# Reading a nanobody interface with ribosomal protein uL10

## The starting complex

The target is large ribosomal subunit protein uL10 from Bacteria candidate phyla. All structures and binding effects here are computed estimates that still need testing in the laboratory.

Target sequence: MPNERNKKLVKEIKEKIETANSITFTDYAGISADQANALRQKVKDAGGEVLVAKNTLFKAAIDENGDKSITDAKKDLEGPTMTIFGFKDPILPIKALFEFAKNIDLPKVKSAIIEGIYNSAEKVSVIKTIPSKEELLTKIVSSMNSPISGFVNTISGVQRKFIFAVNAIAKKKTEGGAN

Starting nanobody: QVQLVESGGGPVEAGGSLRLSCAASGRTFEDYDMAWFRQAPGKEREFLSVLEDDIDSISIADSVKGRFTMSRDPAKITVYLQMNGLKPEDTAVYYCAAKSYLEDPDPGDAILYHDWGQGTQVTVSS

The two are predicted to dock like this:
């Protein structure tokens, strides 16, 4: 029955919300099917997943989650919404999205929950410049001829510090740039 | 993930009939919604029908309702599009497509479909 399908869908969306390290909400209006599938592949390669779910079902999954930061995103679930989950590195799928959008300027970012923090579209556009865990590891390995045992565990902290700094800069801008 | 191969297209006279087939490989239809689309030259892909196998539901677009019907074989490997009363404006490339049942806000929206066949040409002469 359709009601049972909807219950299953809400449960599965809730699981993705609970396991993701980032959740980016975008407006997919204007994207062709071929473009959407190219984006899906880029996001998948970045350790993420694209989902286009009915807004009412996504809102129901948020309501079952109870997390305040994800609840702030409910207002962005209006109109055509494509959701990008980052299950591993929270930044890599966001970078993949912006790289994809470089030439066609689509899809448009509405907001993102990154490491449990709500970010407006403006904040997300700055966050794309934060080095990913893999980018930092690649630079370290390229500069070294030795095992990198131990470095991996501290790289997530660098990303968190950058995210905090970006949020502080964006907060300063919205408060009128507190001279 | 699902490989799709369409067949059964070709030239047909106006008023005639064709039956298109789409063979799926890799997996059965249990985890997928299967659909037919078409694309006329210079136009966007147009939704025709979808099978939601988990709820045993077939939907047909209003533009072709009464002329086109969708069905499946019992083994859940092949879906069909029976096209009757064909008109010159039905000339297009016809596609079979598959999507996750998770993506459901408008099953007629082509962006939801992850897997597409190569397409089969249908040409309706007047």
């Amino acid at each position: 029955m359709p009601n049972e399908r909807n219950k299953k869908l809400v449960k599965e969306i809730k699981e993705k919300i609970e396991t993701a390290n980032s959740i980016t909400f975008t407006d997919y209006a204007g994207i062709s099917a071929d473009q959407a599938n190219a984006l899906r592949q880029k996001v998948k390669d970045a350790g993420g997943e694209v989902l286009v779910a009915k807004n009412t079902l996504f809102k129901a999954a948020i309501d079952e989650n109870g997390d305040k930061s994800i609840t702030d995103a409910k207002k962005d679930l209006e109109g055509p919404t494509m959701t990008i989950f980052g299950f591993k590195d929270p930044i890599l799928p966001i970078k993949a999205l912006f790289e994809f959008a470089k030439n066609i300027d689509l899809p448009k970012v509405k907001s993102a929950i990154i490491e449990g923090i709500y970010n407006s579209a403006e904040k997300v556009s700055v966050i794309k410049t934060i080095p990913s865990k893999e980018e930092l590891l690649t630079k370290i390995v390229s500069s070294m001829n030795s095992p990198i045992s131990g470095f991996v565990n501290t790289i997530s902290g660098v990303q968190r510090k950058f995210i905090f700094a970006v949020n502080a800069i964006a907060k300063k801008k919205t408060e009128g740039g507190a001279n | 993930q699902v490989q799709l191969v369409e067949s059964g297209g070709g030239p047909v006279e106006a008023g005639g009939s064709l039956r298109l087939s789409c063979a799926a490989s890799g997996r059965t239809f249990e985890d997928y919604d299967m659909a037919w689309f078409r694309q006329a030259p210079g136009k966007e892909r147009e939704f025709l029908s979808v099978l939601e196998d988990d709820i045993d539901s077939i939907s047909i677009a209003d533009s072709v309702k009464g002329r086109f019907t969708m069905s499946r074989d019992p083994a859940k490997i092949t879906v069909y599009l029976q096209m009757n009363g064909l008109k010159p404006e039905d000339t297009a490339v016809y596609y079979c497509a598959a999507k996750s049942y998770l993506e459901d806000p408008d099953p007629g929206d082509a962006i939801l479909y992850h897997d597409w066949g190569q397409g089969t040409q249908v040409t309706v002469s007047s």

Numbering runs sequentially along each chain, not by an antibody scheme. The binder's D33 in CDR1, E52 and D54 in CDR2, and D104 in CDR3 form salt bridges with target R5. CDR3 also lies across the target's L9 and E12, the strand and loop from L51 to K54, and the helix bearing N37 and R40.

Each round tests swaps on the parent, the best design so far. Swapped residues always belong to the binder.

## Around target R5, N37 and K54

Round 1. D54 forms a salt bridge with target R5, and the backbone of Y113 hydrogen-bonds to target N37. Are D54Q and Y113Q together predicted to hold the target more firmly than the parent does?

Result: No, far less firmly, and no reliable pose emerges. Losing the charge beside R5 may hurt, but either swap could be responsible.

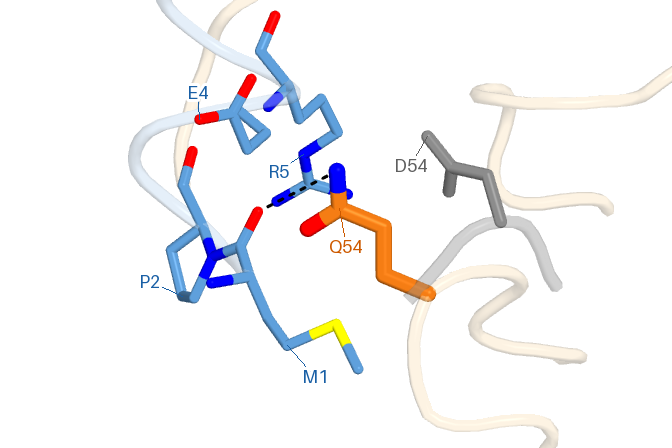
D54Q beside target M1, P2, E4 and R5, with the old side chain gray, the new one orange and target residues blue. Throughout, dashed lines are the polar contacts of just the one model drawn; only those that persist from model to model count as bonds in the text.

Round 2. D104 also pairs with target R5. True or false: D104N is predicted to cost some binding.

Result: False; predicted binding improves, and this becomes the parent. N104 rests against target K54 and hydrogen-bonds to its backbone. An amide can donate a hydrogen bond where a carboxylate cannot, which may outweigh the lost salt bridge.

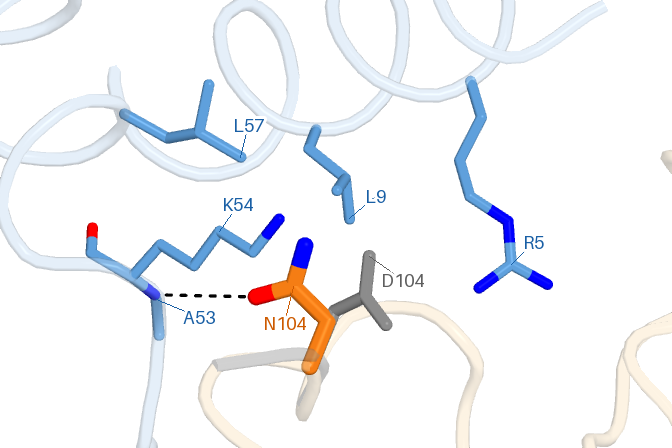
D104N with target R5, L9, A53, K54 and L57.

Round 3. A110 in CDR3 only grazes target A33. Is A110W modelled as a stronger binder than the parent, or a weaker one?

Result: A much weaker one, with no trustworthy pose. There is probably too little room for tryptophan.

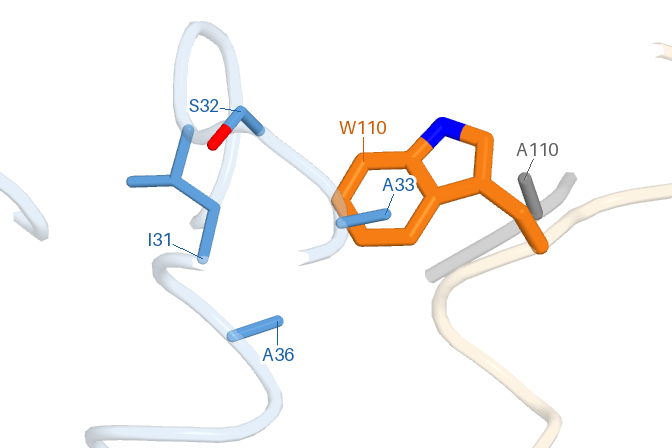
A110W with target I31, S32, A33 and A36.

Round 4. Y113 meets target N37 through its backbone. Should we expect Y113L to boost binding?

Result: No, expect a steep decline, with the placement left uncertain. The contacts do not explain this. Since both glutamine and leucine variants fare badly, the tyrosine ring may support the loop's shape.

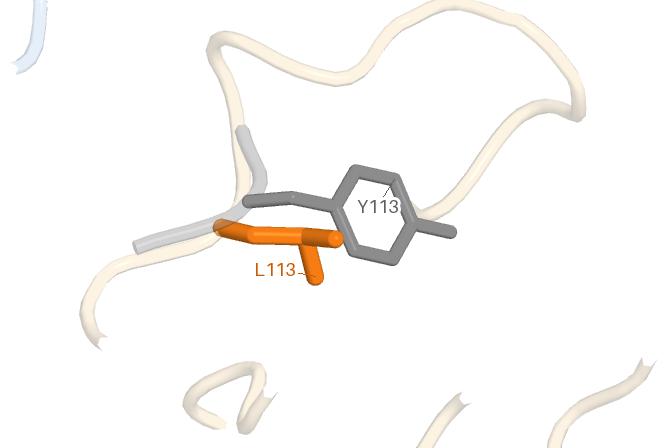
Y113L, with no target residue near enough to be drawn.

Round 5. P105 sits against target V52, A53 and K54. Is P105A predicted to bind worse than the parent?

Result: No, better, and the swap is kept. A105 touches only V52, but neighbouring N104 gains contact with target L9 and A53. Removing the rigid proline ring may let the loop settle differently.

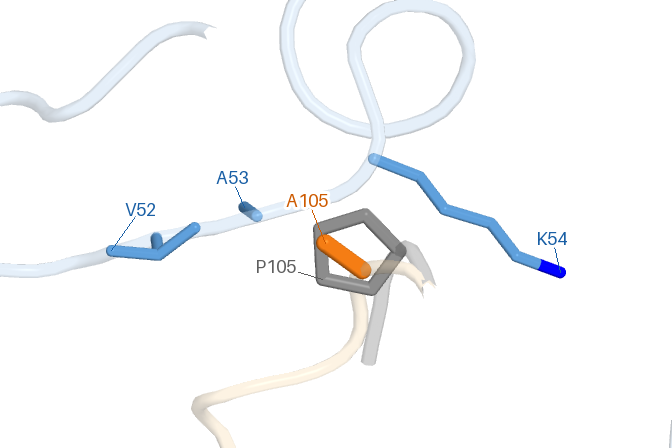
P105A with target V52, A53 and K54.

## CDR2 and the target strand

Round 6. I55 in CDR2 leans on target M1 and R5, while S100 in CDR3 has no lasting contact. Do I55G and S100R give a firmer predicted hold than the parent's?

Result: Yes, firmer, and both carry forward. R100 forms a salt bridge with target E49 and hydrogen-bonds to the backbone of V50, despite the like-charged K16 nearby. G55 makes no stable contact, and binder D53 replaces D54 as a partner of target R5. Arginine's reach to the strand is a plausible benefit, though neither swap is tested alone.

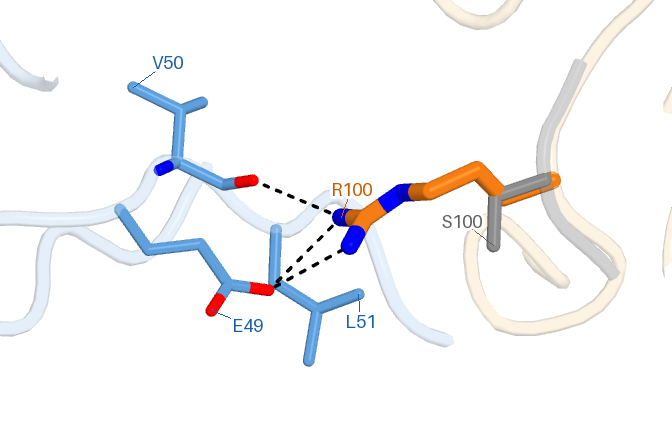
S100R with target E49, V50 and L51.

Round 7. L102 touches target E12. E103 pairs with target R40, lies against L51 and hydrogen-bonds to the backbone of V52. True or false: L102N with E103Y is expected to cost binding.

Result: True, much predicted binding is lost, so the parent stays. The pose moves: Y103 lands on target R5 and L9, N102 merely brushes V52 to K54, and binder E52 and D53 lose R5. A bulky ring may fit poorly by the strand, but L102N could also contribute.

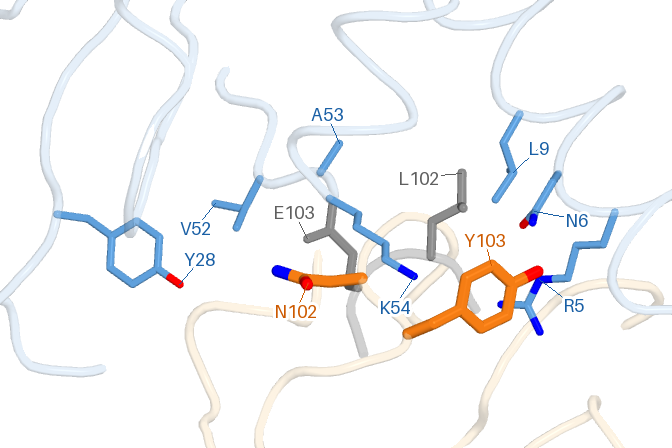
E103Y and L102N with target R5, N6, L9, Y28, V52, A53 and K54, the old binder overlaid on the new pose.

## CDR3 between target Y28, R40 and V52

Round 8. I111 touches target Y28, I31, S32, A36 and V52, and its backbone bonds to R40. H114 rests on and hydrogen-bonds to target R40, while its backbone bonds to N37. Do I111V and H114Q make a stronger or a weaker predicted binder?

Result: A stronger one, which becomes the parent. V111 still touches Y28 and I31, Q114 lies against R40 without hydrogen-bonding to it, and the backbone bonds persist. The contacts thin out, so they do not explain the gain, and neither swap can claim it alone.

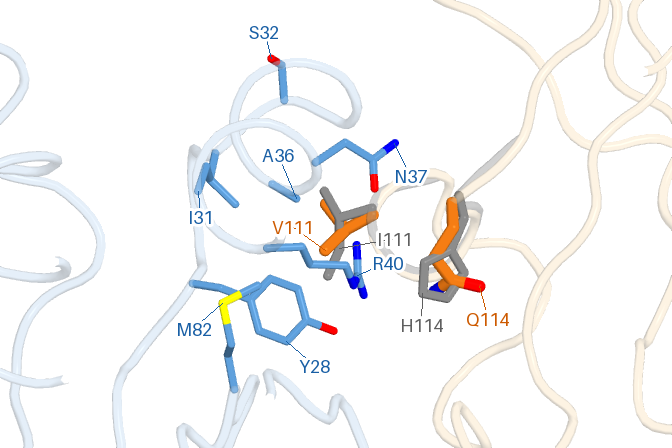
I111V and H114Q with target Y28, I31, S32, A36, N37, R40 and M82.

Round 9. N104 now nestles against target L9 and A53 and hydrogen-bonds to the backbones of V52 and K54. Should we expect N104Q to boost binding?

Result: No, expect a decline; N104 stays. Q104 touches L9 and K54, but bonds to V52 and K54 only through its own backbone. Binder A105 loses target V52. The longer side chain probably misplaces the amide.

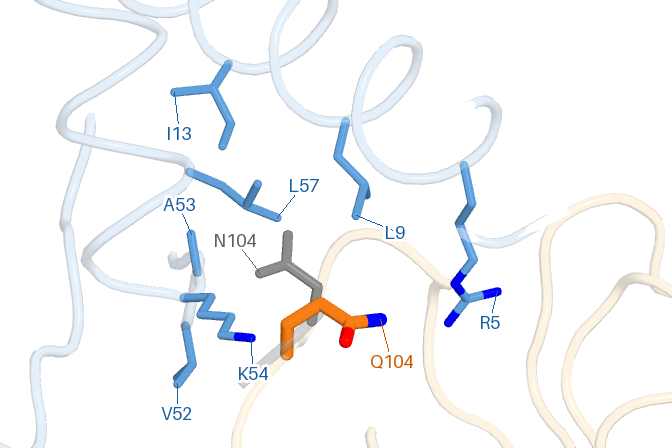
N104Q with target R5, L9, I13, V52, A53, K54 and L57.

Round 10. E52 in CDR2 forms a salt bridge with target R5, and L112 touches target V52. Is the E52D and L112F variant predicted to bind worse than the parent?

Result: Yes, far worse. D52 hardly reaches R5. F112 touches V52 and Y28, while binder D109 loses its hydrogen bond to target Y28. A shortened acid, a crowding ring or both may be at fault.

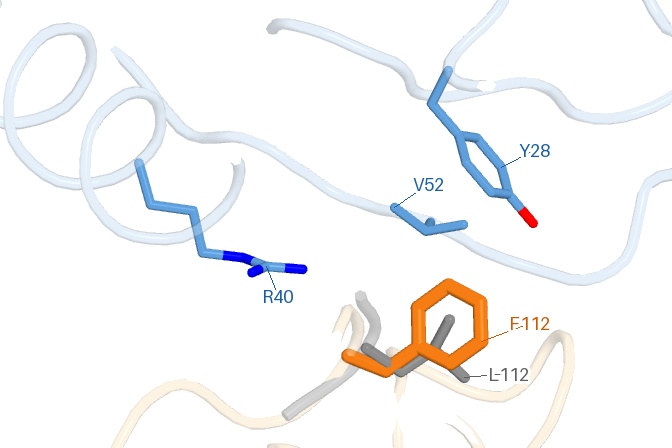
L112F with target Y28, R40 and V52.

Round 11. Q114 lies against target R40, its backbone bonded to N37. Does Q114E hold the target more firmly in the prediction?

Result: No, far less firmly, and no dependable pose is found. An acid near arginine looks attractive, so the contacts offer no explanation. With both histidine and glutamine accommodated, the site may disfavor negative charge.

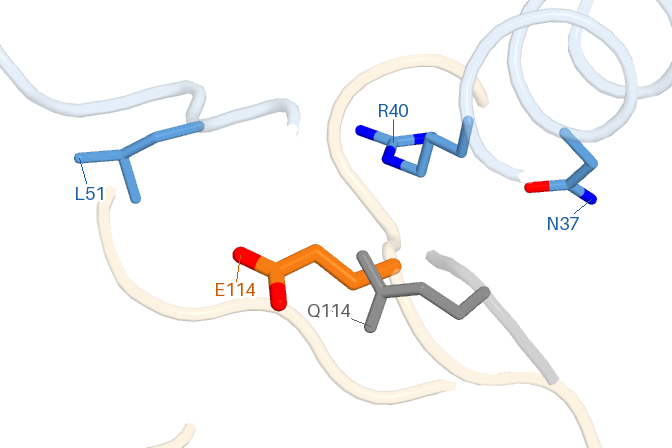
Q114E with target N37, R40 and L51.

Round 12. N104 still sits against target L9 and A53, bonded to the V52 and K54 backbones. True or false: N104R is predicted to cost binding.

Result: True, and the predicted loss is large. R104 keeps L9 and the V52 bond, but loses the K54 bond and brings positive charge near target R5. Taken with aspartate and glutamine, this suggests that the site prefers a short, neutral amide.

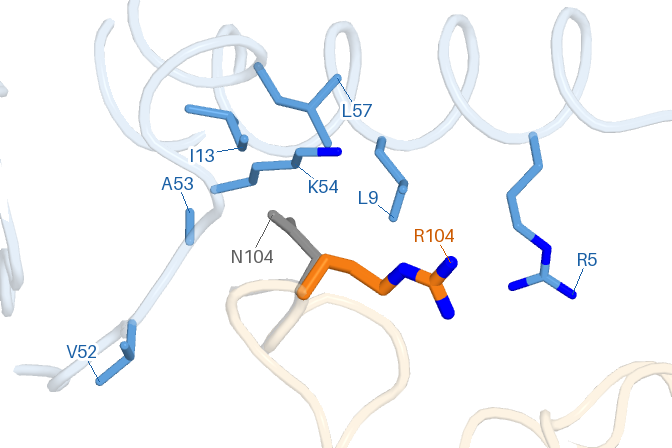
N104R with target R5, L9, I13, V52, A53, K54 and L57.

## Binder position 103 and its surroundings

Round 13. Y101 lies along target K8, L9 and E12, hydrogen-bonding to E12, while E103 engages target R40, L51 and V52. Is Y101Q with E103A modelled as stronger or weaker than the parent?

Result: Much weaker. The binder repositions, with Q101 bonding to the V52 backbone and A103 only skimming target N6, L9 and K54. Binder R100 loses target E49. Removing the polar group at 103 may unseat the loop, though Y101Q could share the blame.

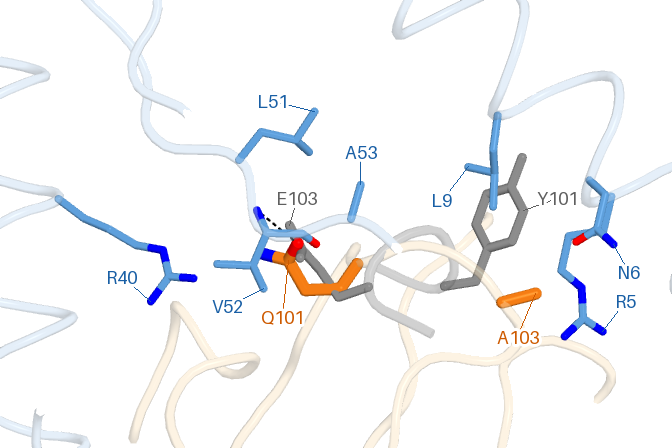
Y101Q and E103A with target R5, N6, L9, R40, L51, V52 and A53, the old binder overlaid on the new pose.

Round 14. D53 pairs with target R5, and E103 engages target R40, L51 and V52. Should we expect D53W with E103L to boost binding?

Result: No, expect a sharp decline. The pose changes again: W53 finds no lasting partner, L103 touches target A53, and the R100 salt bridge breaks. Either lost acid could account for this.

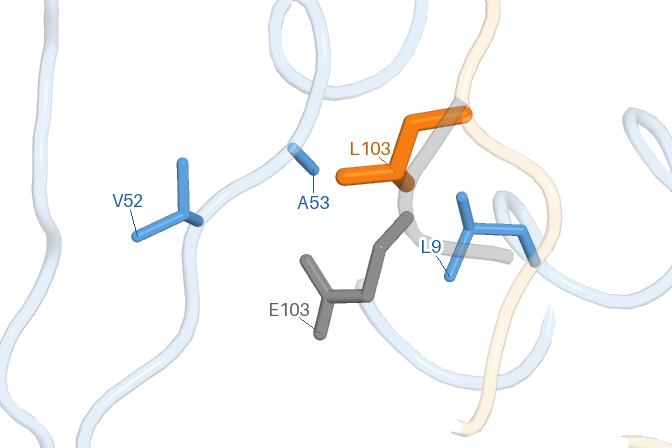
E103L with target L9, V52 and A53, the old binder overlaid on the new pose.

Round 15. Y101 still lies along target K8, L9 and E12, and E103 meets R40, L51 and V52. Is Y101V with E103D predicted to bind worse than the parent?

Result: No, they are comparable, and the parent stays. V101 touches target R5 and L9. D103 keeps the hydrogen bond to the V52 backbone without the R40 salt bridge. That hydrogen bond, absent from the tyrosine, alanine and leucine variants, may be what matters most at 103.

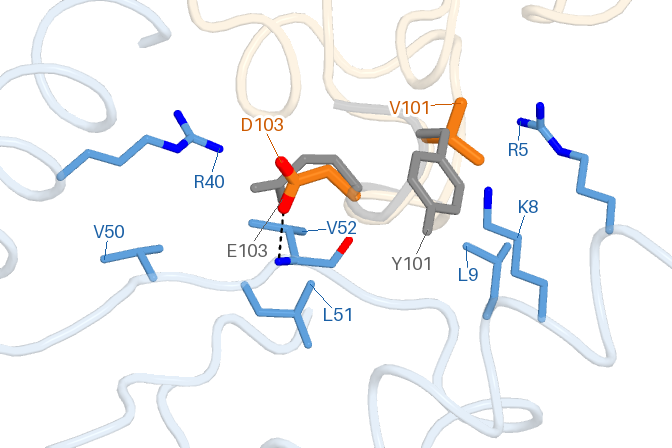
E103D and Y101V with target R5, K8, L9, R40, V50, L51 and V52.

## What the target wants

The best design comes from round 8 and carries I55G, S100R, D104N, P105A, I111V and H114Q. It is predicted to bind far better than the start, with a confidently modelled interface.

Final nanobody: QVQLVESGGGPVEAGGSLRLSCAASGRTFEDYDMAWFRQAPGKEREFLSVLEDDGDSISIADSVKGRFTMSRDPAKITVYLQMNGLKPEDTAVYYCAAKRYLENADPGDAVLYQDWGQGTQVTVSS

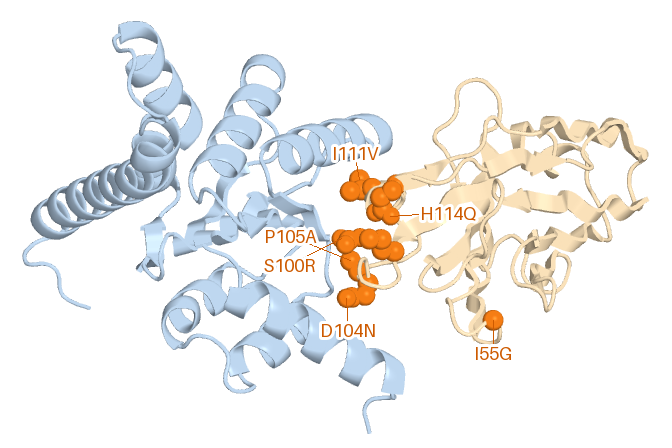
The whole final complex, with the target pale blue, the binder pale orange and side chains that differ from the start as orange spheres.

The predictions favor a CDR3 that hydrogen-bonds along the target backbone at V50, V52 and K54. That means an acid at binder position 103, asparagine at 104 and alanine rather than proline at 105. Arginine at 100 appears to suit target E49, and binder acids at 33, 52 and 53 complement target R5. Position 101 takes tyrosine or, alongside D103, valine against target L9.

Toward target Y28, N37 and R40, the favored design has modest hydrophobic side chains at 111 and 112, tyrosine at 113 and neutral glutamine at 114.

The predictions argue against tryptophan at 110, leucine at 113, glutamate at 114, and longer or charged residues at 104. Removing the acid at 103 or pairing E52D with L112F also looks costly, although those warnings rest on combined swaps.